Engineer: The target is coiled-coil-helix-coiled-coil-helix domain-containing protein 7 from Ciona intestinalis.
Target sequence: MAGKKTTNYFNRDVNPCVEEQKESIACLEGNNYKKDKCNIPFANYQECVGFWKNVSRKRNQQGIQPAIPTLSEQEQIKRFLGDKLPYIALSDS
Starting binder sequence: MSLPEKILLKLHTFLEDIGVDKEEVEKYIETIEKKIEIIEKIAEEVEKEGGHHHHHPDDEIILMILMKIIKILEMIEVFLEFYLIQLLMND

The predicted pose of the binder on its target:
Amino acid sequence: MAGKKTTNYFNRDVNPCVEEQKESIACLEGNNYKKDKCNIPFANYQECVGFWKNVSRKRNQQGIQPAIPTLSEQEQIKRFLGDKLPYIALSDS
Amino acid sequence: MSLPEKILLKLHTFLEDIGVDKEEVEKYIETIEKKIEIIEKIAEEVEKEGGHHHHHPDDEIILMILMKIIKILEMIEVFLEFYLIQLLMND
């Protein structure tokens, strides 16, 4: 399959923070899209993105592919770090 | 997926397809914020007119439309902020 690539940003292989993003959207939907009422989930989503960007950068520097960890690797990393994870990881429901 | 999630995905796909960069997204956000402020001031003026004069049915309809426009613009602004954050992830 060549040509134009369409990115599905709700695919955890390209967005490790799908659930945190969905939580932010759910909060906004319930609050008429007033951001100042959803600071906690929005900050959590931003911390999630920062964390996985840093992980991806380190993997890329070490020649590890794919740079964004696979779903299995993401779960292993989250389980290993536990409380040291800098954001509150949310699960599918 | 919820309707907001579907809209977000379609917007992000569109912006990615046409190649909108970070600086352009920031300008779009700023523009939307300014438009929201203008519409809020218009809504305030419509409310003041209704308070000083007898109520016109058109005033309620106008306020309802302005409030819906503000909600849509706030949704678009937040979705652009999500896109900006996602661009940082892919950087």
Every structure and every verdict on binding here comes from computation, not from a laboratory measurement. The first variant carries two changes in the binder, L9Q on helix 1 and K71R on helix 3. L9 rests against the target's F10, and K71 lies against the target's Y33. What happens?

Analyst: This variant is predicted to destabilize the complex, so the starting design remains the incumbent. The model doesn't place either new side chain reliably, so the contacts can't explain the result. Nor can the cost be divided between the two changes.

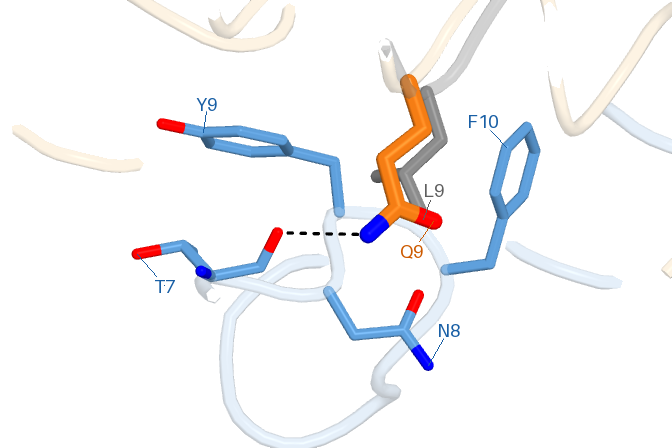
Close-up of L9Q, with the binder's old side chain in gray, the new one in orange and the target's T7, N8, Y9 and F10 in blue. Dashes in these pictures mark polar contacts in a single prediction; some don't hold up in repeat predictions, and the text doesn't count them.

Engineer: Next is L9N alone. The leucine's only target contact is with F10. What does a shorter polar side chain do there?

Analyst: The variant is predicted to leave the complex about as stable as before, and the incumbent stays. N9 still touches the target's F10, adds N8, and its side chain hydrogen-bonds to the backbone of Y9. Elsewhere, the binder's E5 loses I25 and E16 loses its hydrogen bond to T7. The likely reading is that asparagine's new polar contacts offset the loss of leucine's greasy surface.

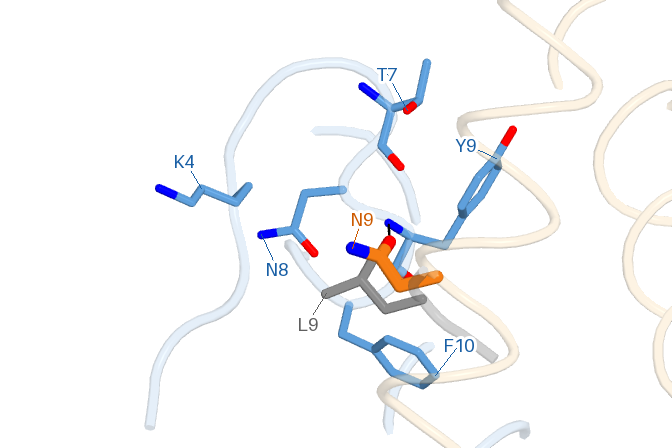
Close-up of L9N beside the target's K4, T7, N8, Y9 and F10.

Engineer: The following variant pairs E5M on helix 1 with E81Q on helix 3. E5 touches the target's F10, K22 and I25, while E81 forms a salt bridge with the target's K35. How does it compare?

Analyst: The pair is predicted to destabilize the complex, and the incumbent is unchanged. M5 keeps F10 and K22 but loses I25, and Q81 has only slight contact with K35 and F42. Both changes remove a negative charge near a target lysine, which probably weakens the electrostatic attraction, though the two effects can't be separated.

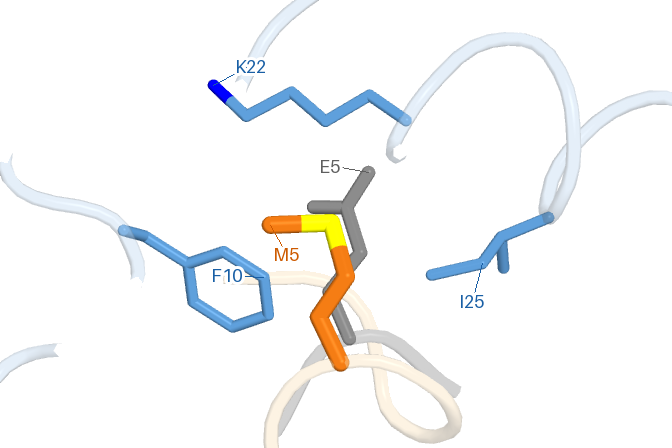
Close-up of E5M, with the target's F10, K22 and I25.

Engineer: Now two helix 3 changes, M75Y and F82L. M75 sits against the target's Y33. F82 reaches into a cluster formed by the target's Q21, S24, I25, F42 and Y45.

Analyst: Together they are predicted to destabilize the complex strongly, so neither is carried forward. Neither new side chain has a trustworthy position in the model. One plausible factor is that leucine lacks the aromatic ring that F82 offers the cluster, but M75Y may share the blame.

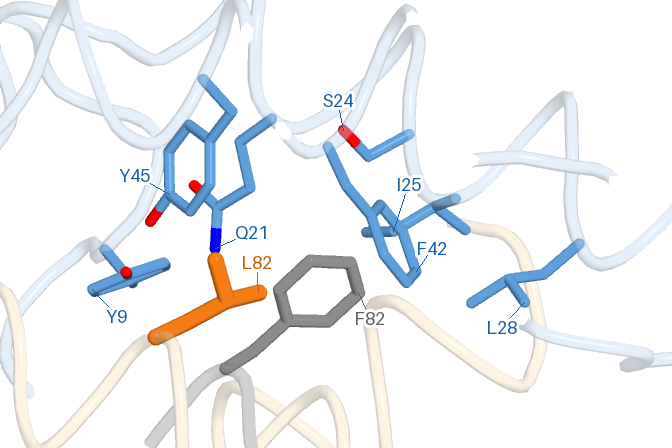
Close-up of F82L, showing the target's Y9, Q21, S24, I25, L28, F42 and Y45.

Engineer: L9N returns, this time with L88Q near the end of helix 3. L9 touches the target's F10, and the backbone of L88 hydrogen-bonds to the target's K53. Does the company matter?

Analyst: This variant is predicted to stabilize the complex and becomes the incumbent, carrying N9 and Q88. N9 touches the target's T6 and N8, with hydrogen bonds to N8 and to the backbone of Y9. Q88 makes only light contact with V49 and K53, and the earlier backbone hydrogen bond is gone. H12 gains a hydrogen bond to Y9, while M1 loses F10, E5 loses I25 and E16 loses T7. Since L9N alone is about neutral, the gain depends on L88Q or on the combination, but Q88's sparse contacts don't show why.

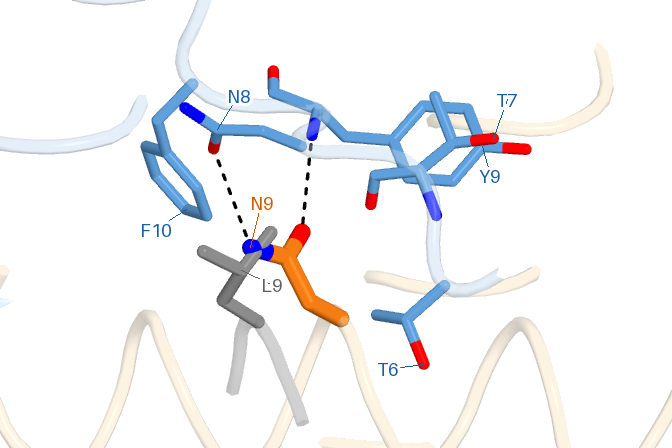
Close-up of L9N, with the target's T6, T7, N8, Y9 and F10.

Engineer: On that background come L8Y and E16D, both on helix 1. L8 lies against the target's F10, and E16 now has only marginal contact with the target's Y9.

Analyst: The pair is predicted to stabilize the complex, so Y8 and D16 join the incumbent. Y8 keeps the contact with F10, now ring to ring, and D16 hydrogen-bonds to Y9. Nearby, N9 regains F10 and T13 hydrogen-bonds to the backbone of T7, while H12 loses its hydrogen bond to Y9. An aromatic residue facing F10 and a shorter acid near Y9 both seem to suit this surface, but neither change is tested alone.

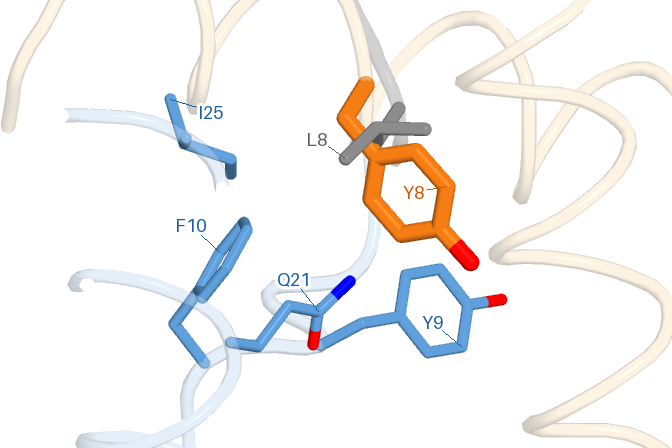
Close-up of L8Y, with the target's Y9, F10, Q21 and I25.

Engineer: P4T is a single change near the start of helix 1. P4 touches the target's I25 and E29. Can a hydrogen-bonding side chain do more?

Analyst: It is predicted to destabilize the complex, and P4 stays. T4 keeps I25, adds Y33, and hydrogen-bonds to both E29 and Y33, while the binder's K71 loses N32. On contacts alone this looks like a fair exchange, so they don't explain the drop.

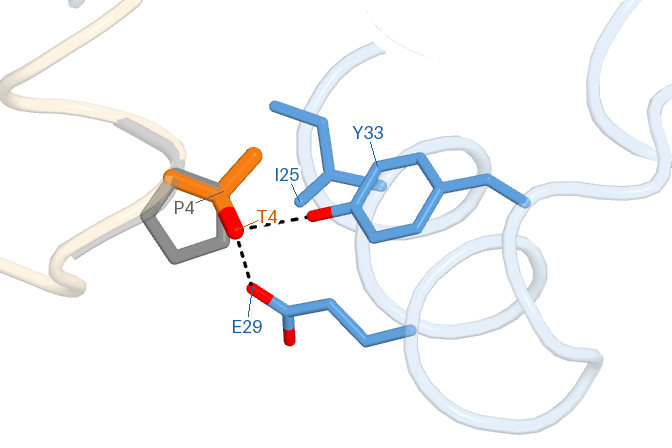
Close-up of P4T, with the target's I25, E29 and Y33.

Engineer: The next variant combines E5N and K71Q. In the incumbent, E5 touches the target's F10 and K22, and K71 touches the target's N32.

Analyst: A strong destabilization of the complex is predicted, and both changes are dropped. N5 keeps F10 but loses K22, and Q71 only brushes N32. P4 also loses I25, and M89 loses P16 and I68, despite small gains by D17 at K4 and F79 at I25. The loss of E5's negative charge near K22 may contribute, but the two changes can't be told apart.

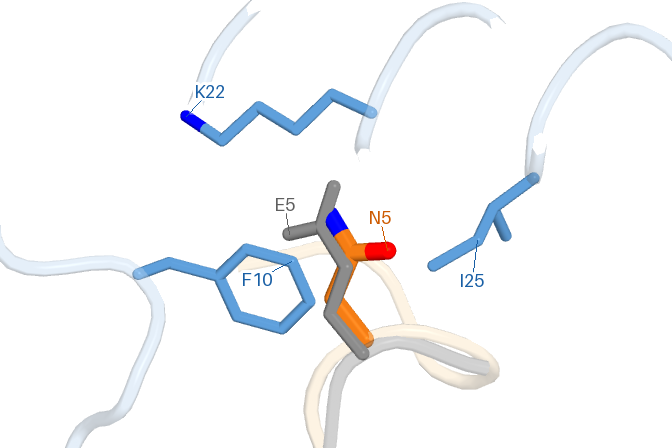
Close-up of E5N, with the target's F10, K22 and I25.

Engineer: Two phenylalanines on helix 3 change next, through F79L and F82W. F79 lies on the target's Y33. F82 touches the target's Q21, S24, I25, L28, F42 and Y45.

Analyst: The complex is predicted to be strongly destabilized, so both phenylalanines stay. L79 holds no lasting contact with the target. W82 keeps I25, F42 and Y45 but loses Q21, S24 and L28. Tryptophan is probably too bulky to fill the cluster as phenylalanine does, although the loss at F79 is mixed into the same result.

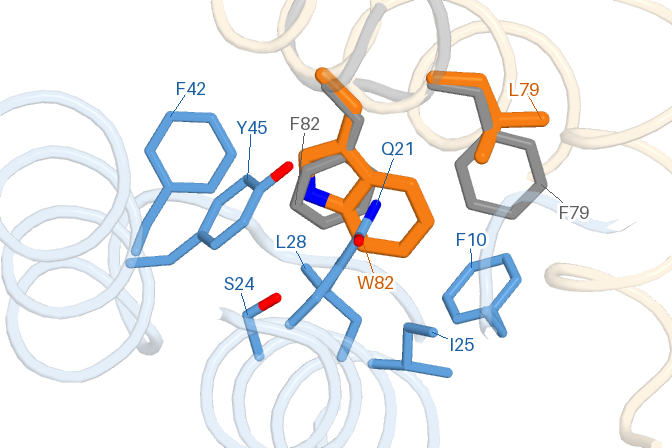
Close-up of F82W and F79L, with the target's F10, Q21, S24, I25, L28, F42 and Y45.

Engineer: What about N9T with M89W? N9 touches the target's N8 and F10 and hydrogen-bonds to N8 and the backbone of Y9. M89, near the end of helix 3, touches the target's P16, V49, W52, K53 and I68.

Analyst: This variant is predicted to destabilize the complex strongly, and the incumbent holds. T9 touches only Y9, with neither hydrogen bond, while W89 keeps every contact methionine had. Y8 turns toward Y9 and Q21, and T13 loses its hydrogen bond to T7. The lost hydrogen bonds at position 9 are a likely part of the cost, but M89W can't be cleared.

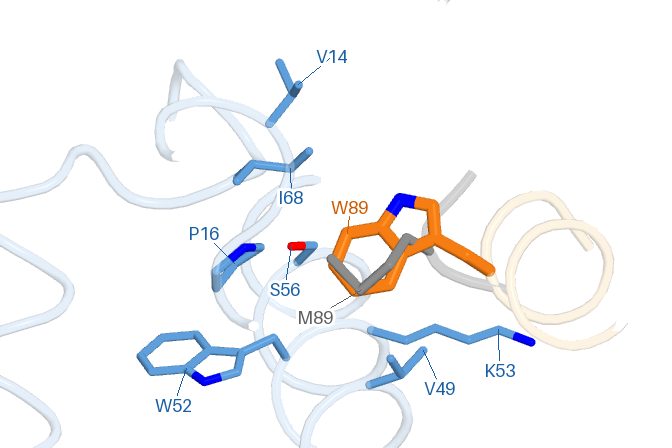
Close-up of M89W, with the target's V14, P16, V49, W52, K53, S56 and I68.

Engineer: K71R now appears alone. K71 touches the target's N32, and the change keeps the positive charge.

Analyst: It is predicted to destabilize the complex, so K71 remains. R71 still touches N32, but its charge lies close to the target's K34. Repulsion between the two is a reasonable explanation.

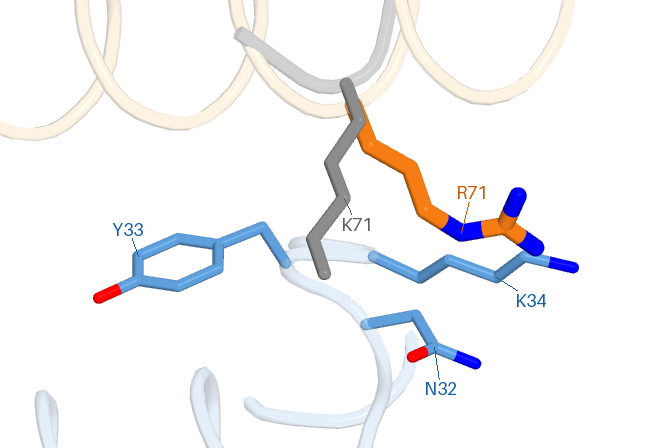
Close-up of K71R, with the target's N32, Y33 and K34.

Engineer: D17N is another single change, on helix 1. D17 has only faint contact with the target's K4. Does so peripheral a residue matter?

Analyst: The change is predicted to destabilize the complex strongly, and D17 is kept. N17 has the same faint contact with K4. Around it, Y8 and N9 gain contacts with Y9, and P4 loses I25. Losing a negative charge near a lysine should weaken attraction, but the contacts don't account for so large an effect.

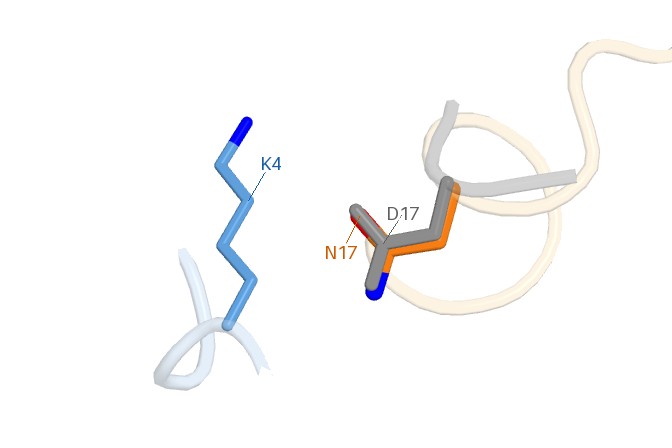
Close-up of D17N beside the target's K4.

Engineer: N9H tests position 9 by itself. N9 touches the target's N8 and F10, with hydrogen bonds to N8 and the backbone of Y9. Can histidine, also polar, take over?

Analyst: It is predicted to destabilize the complex strongly, so N9 stays. H9 touches only N8 and makes neither hydrogen bond. T13 also loses its contact with T6 and its hydrogen bond to T7, though M1 regains F10 and E5 regains I25. The larger histidine ring probably can't match asparagine's compact polar fit.

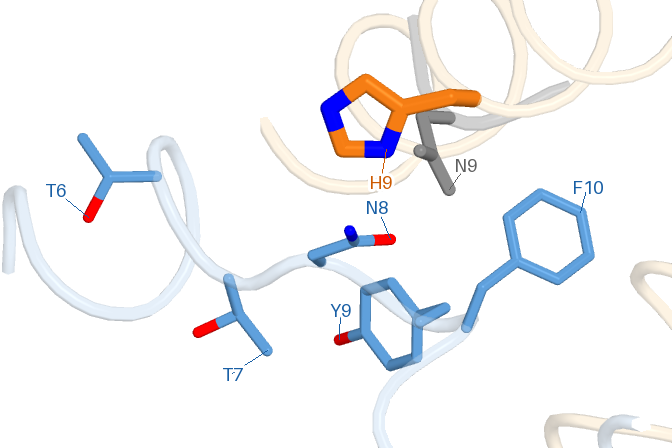
Close-up of N9H, with the target's T6, T7, N8, Y9 and F10.

Engineer: F79R is next, again alone. F79's contact is with the target's Y33.

Analyst: The variant is predicted to destabilize the complex, and F79 is retained. R79 has little contact with Y33, although Q86 gains a hydrogen bond to the backbone of V14. Swapping a greasy aromatic ring for a charged chain likely costs the nonpolar contact with the tyrosine.

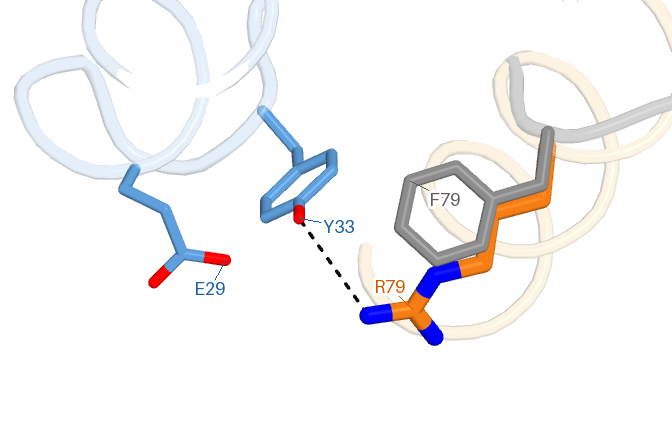
Close-up of F79R, with the target's E29 and Y33.

Engineer: Now H12W on helix 1 and E74Q on helix 3. H12 touches the target's Y9, and E74 forms a salt bridge with the target's K34.

Analyst: Together they are predicted to destabilize the complex strongly, so the incumbent is unchanged. W12 keeps Y9 and adds a hydrogen bond to it, while Q74 only grazes N32 and Y33. P4, N9 and T13 each lose a contact elsewhere. The missing salt bridge is one possible cause, but the tryptophan may be another.

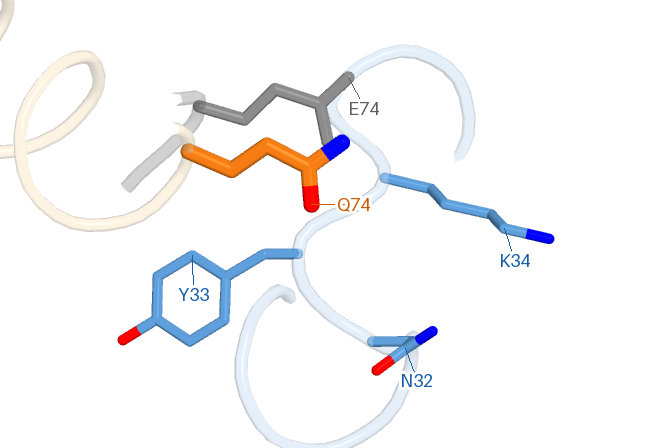
Close-up of E74Q, with the target's N32, Y33 and K34.

Engineer: E74R reverses the charge at that same position. E74 has its salt bridge with the target's K34. What does arginine do there?

Analyst: It is predicted to stabilize the complex, and R74 enters the incumbent. Arginine touches Y33 as well as K34, but gives up the salt bridge and puts a positive charge near K34's own. Its reach to Y33 may help, yet the contacts don't really explain the gain. They also make the salt bridge a doubtful explanation for the previous variant.

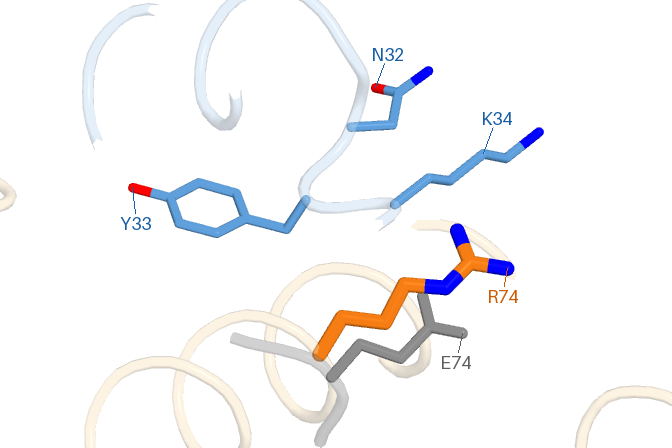
Close-up of E74R, with the target's N32, Y33 and K34.

Engineer: The next pair is D16I and F82T. D16 hydrogen-bonds to the target's Y9, and F82 fills the cluster of Q21, S24, I25, L28, F42 and Y45.

Analyst: The pair is predicted to destabilize the complex, so both residues stay. I16 has only a weak contact with Y9, and T82 reaches Y45 alone. E77 gains a salt bridge with K35. Threonine is probably too small to fill the cluster, while isoleucine can't replace the hydrogen bond, and the shares remain unknown.

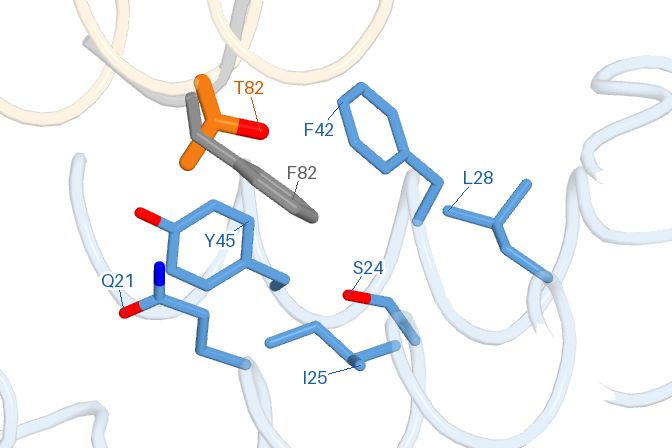
Close-up of F82T, with the target's Q21, S24, I25, L28, F42 and Y45.

Engineer: T13Q and E81Y come together. T13 touches the target's T6 and hydrogen-bonds to the backbone of T7. E81 has a salt bridge with the target's K35.

Analyst: No real shift in stability is predicted, and the incumbent stays. Q13 has only loose contact with T6, T7 and Y9, while Y81 keeps K35 and adds F42 without the salt bridge. Tyrosine's new aromatic contact may offset some of the lost polar ones.

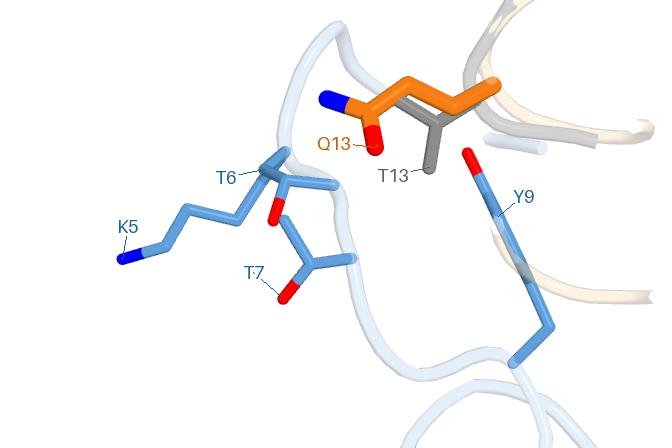
Close-up of T13Q, with the target's K5, T6, T7 and Y9.

Engineer: And I85L, on helix 3? I85 touches the target's F42, Y45, Q46 and V49.

Analyst: It is predicted to be neutral for the complex, so I85 stays. L85 keeps Y45, Q46 and V49 but loses F42. The two side chains are similar in size and greasiness, which probably explains the small effect.

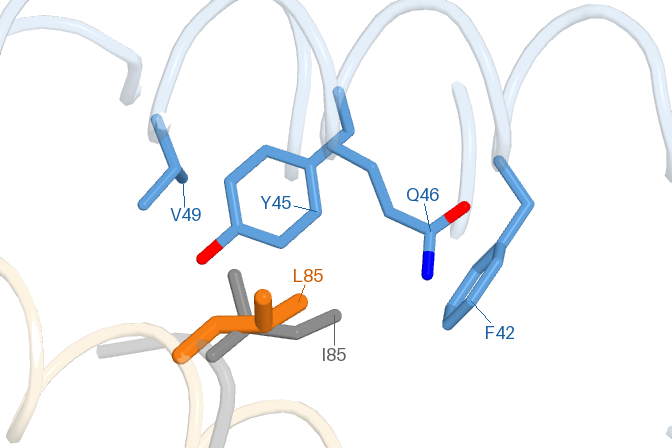
Close-up of I85L, with the target's F42, Y45, Q46 and V49.

Engineer: Where does that leave the best design?

Analyst: It is the variant that added E74R, and it carries L8Y, L9N, E16D, E74R and L88Q. Compared with the starting binder, these changes together are predicted to stabilize the complex greatly.
Best design sequence: MSLPEKIYNKLHTFLDDIGVDKEEVEKYIETIEKKIEIIEKIAEEVEKEGGHHHHHPDDEIILMILMKIIKILRMIEVFLEFYLIQLQMND

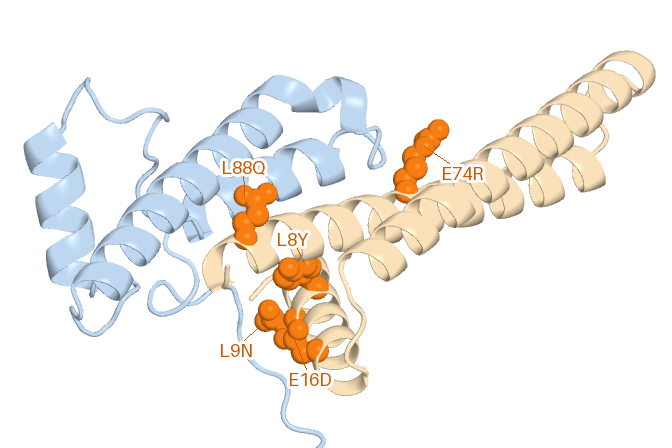
The whole final complex, with the target in pale blue, the binder in pale orange and the side chains that differ from the start as orange spheres.

Engineer: What does this target want from a binder?

Analyst: The predictions favor two cooperating faces. On helix 3, F82 fills the cluster around the target's I25, F42 and Y45. Leucine, tryptophan and threonine all come out worse there, though always alongside another change. Beside it, position 85 needs a medium-sized greasy residue, and isoleucine or leucine will do. M89 covers the target's P16, V49 and W52, and its only replacement is tested in a pair. F79 should stay greasy and aromatic against Y33: arginine alone is unfavorable, and leucine fares badly in a pair.

On helix 1, the target's loop from T6 to F10 favors compact polar groups beside an aromatic one. N9 is the clearest case, since histidine alone is strongly unfavorable and threonine fails in company. Y8 against F10 and D16 near Y9 arrive together in a favorable pair, so their separate worth is unknown. P4 is better kept than changed to threonine.

Charge needs care. The predictions favor keeping D17, and keeping lysine rather than arginine at 71, yet they also favor arginine at 74, close to the target's K34. A simple rule of matching opposite charges therefore isn't enough. Avoid oversized or undersized side chains in the F82 cluster, charge at F79, and any trade of N9's hydrogen bonds for bulk. Extra contacts alone are no guarantee, as P4T shows.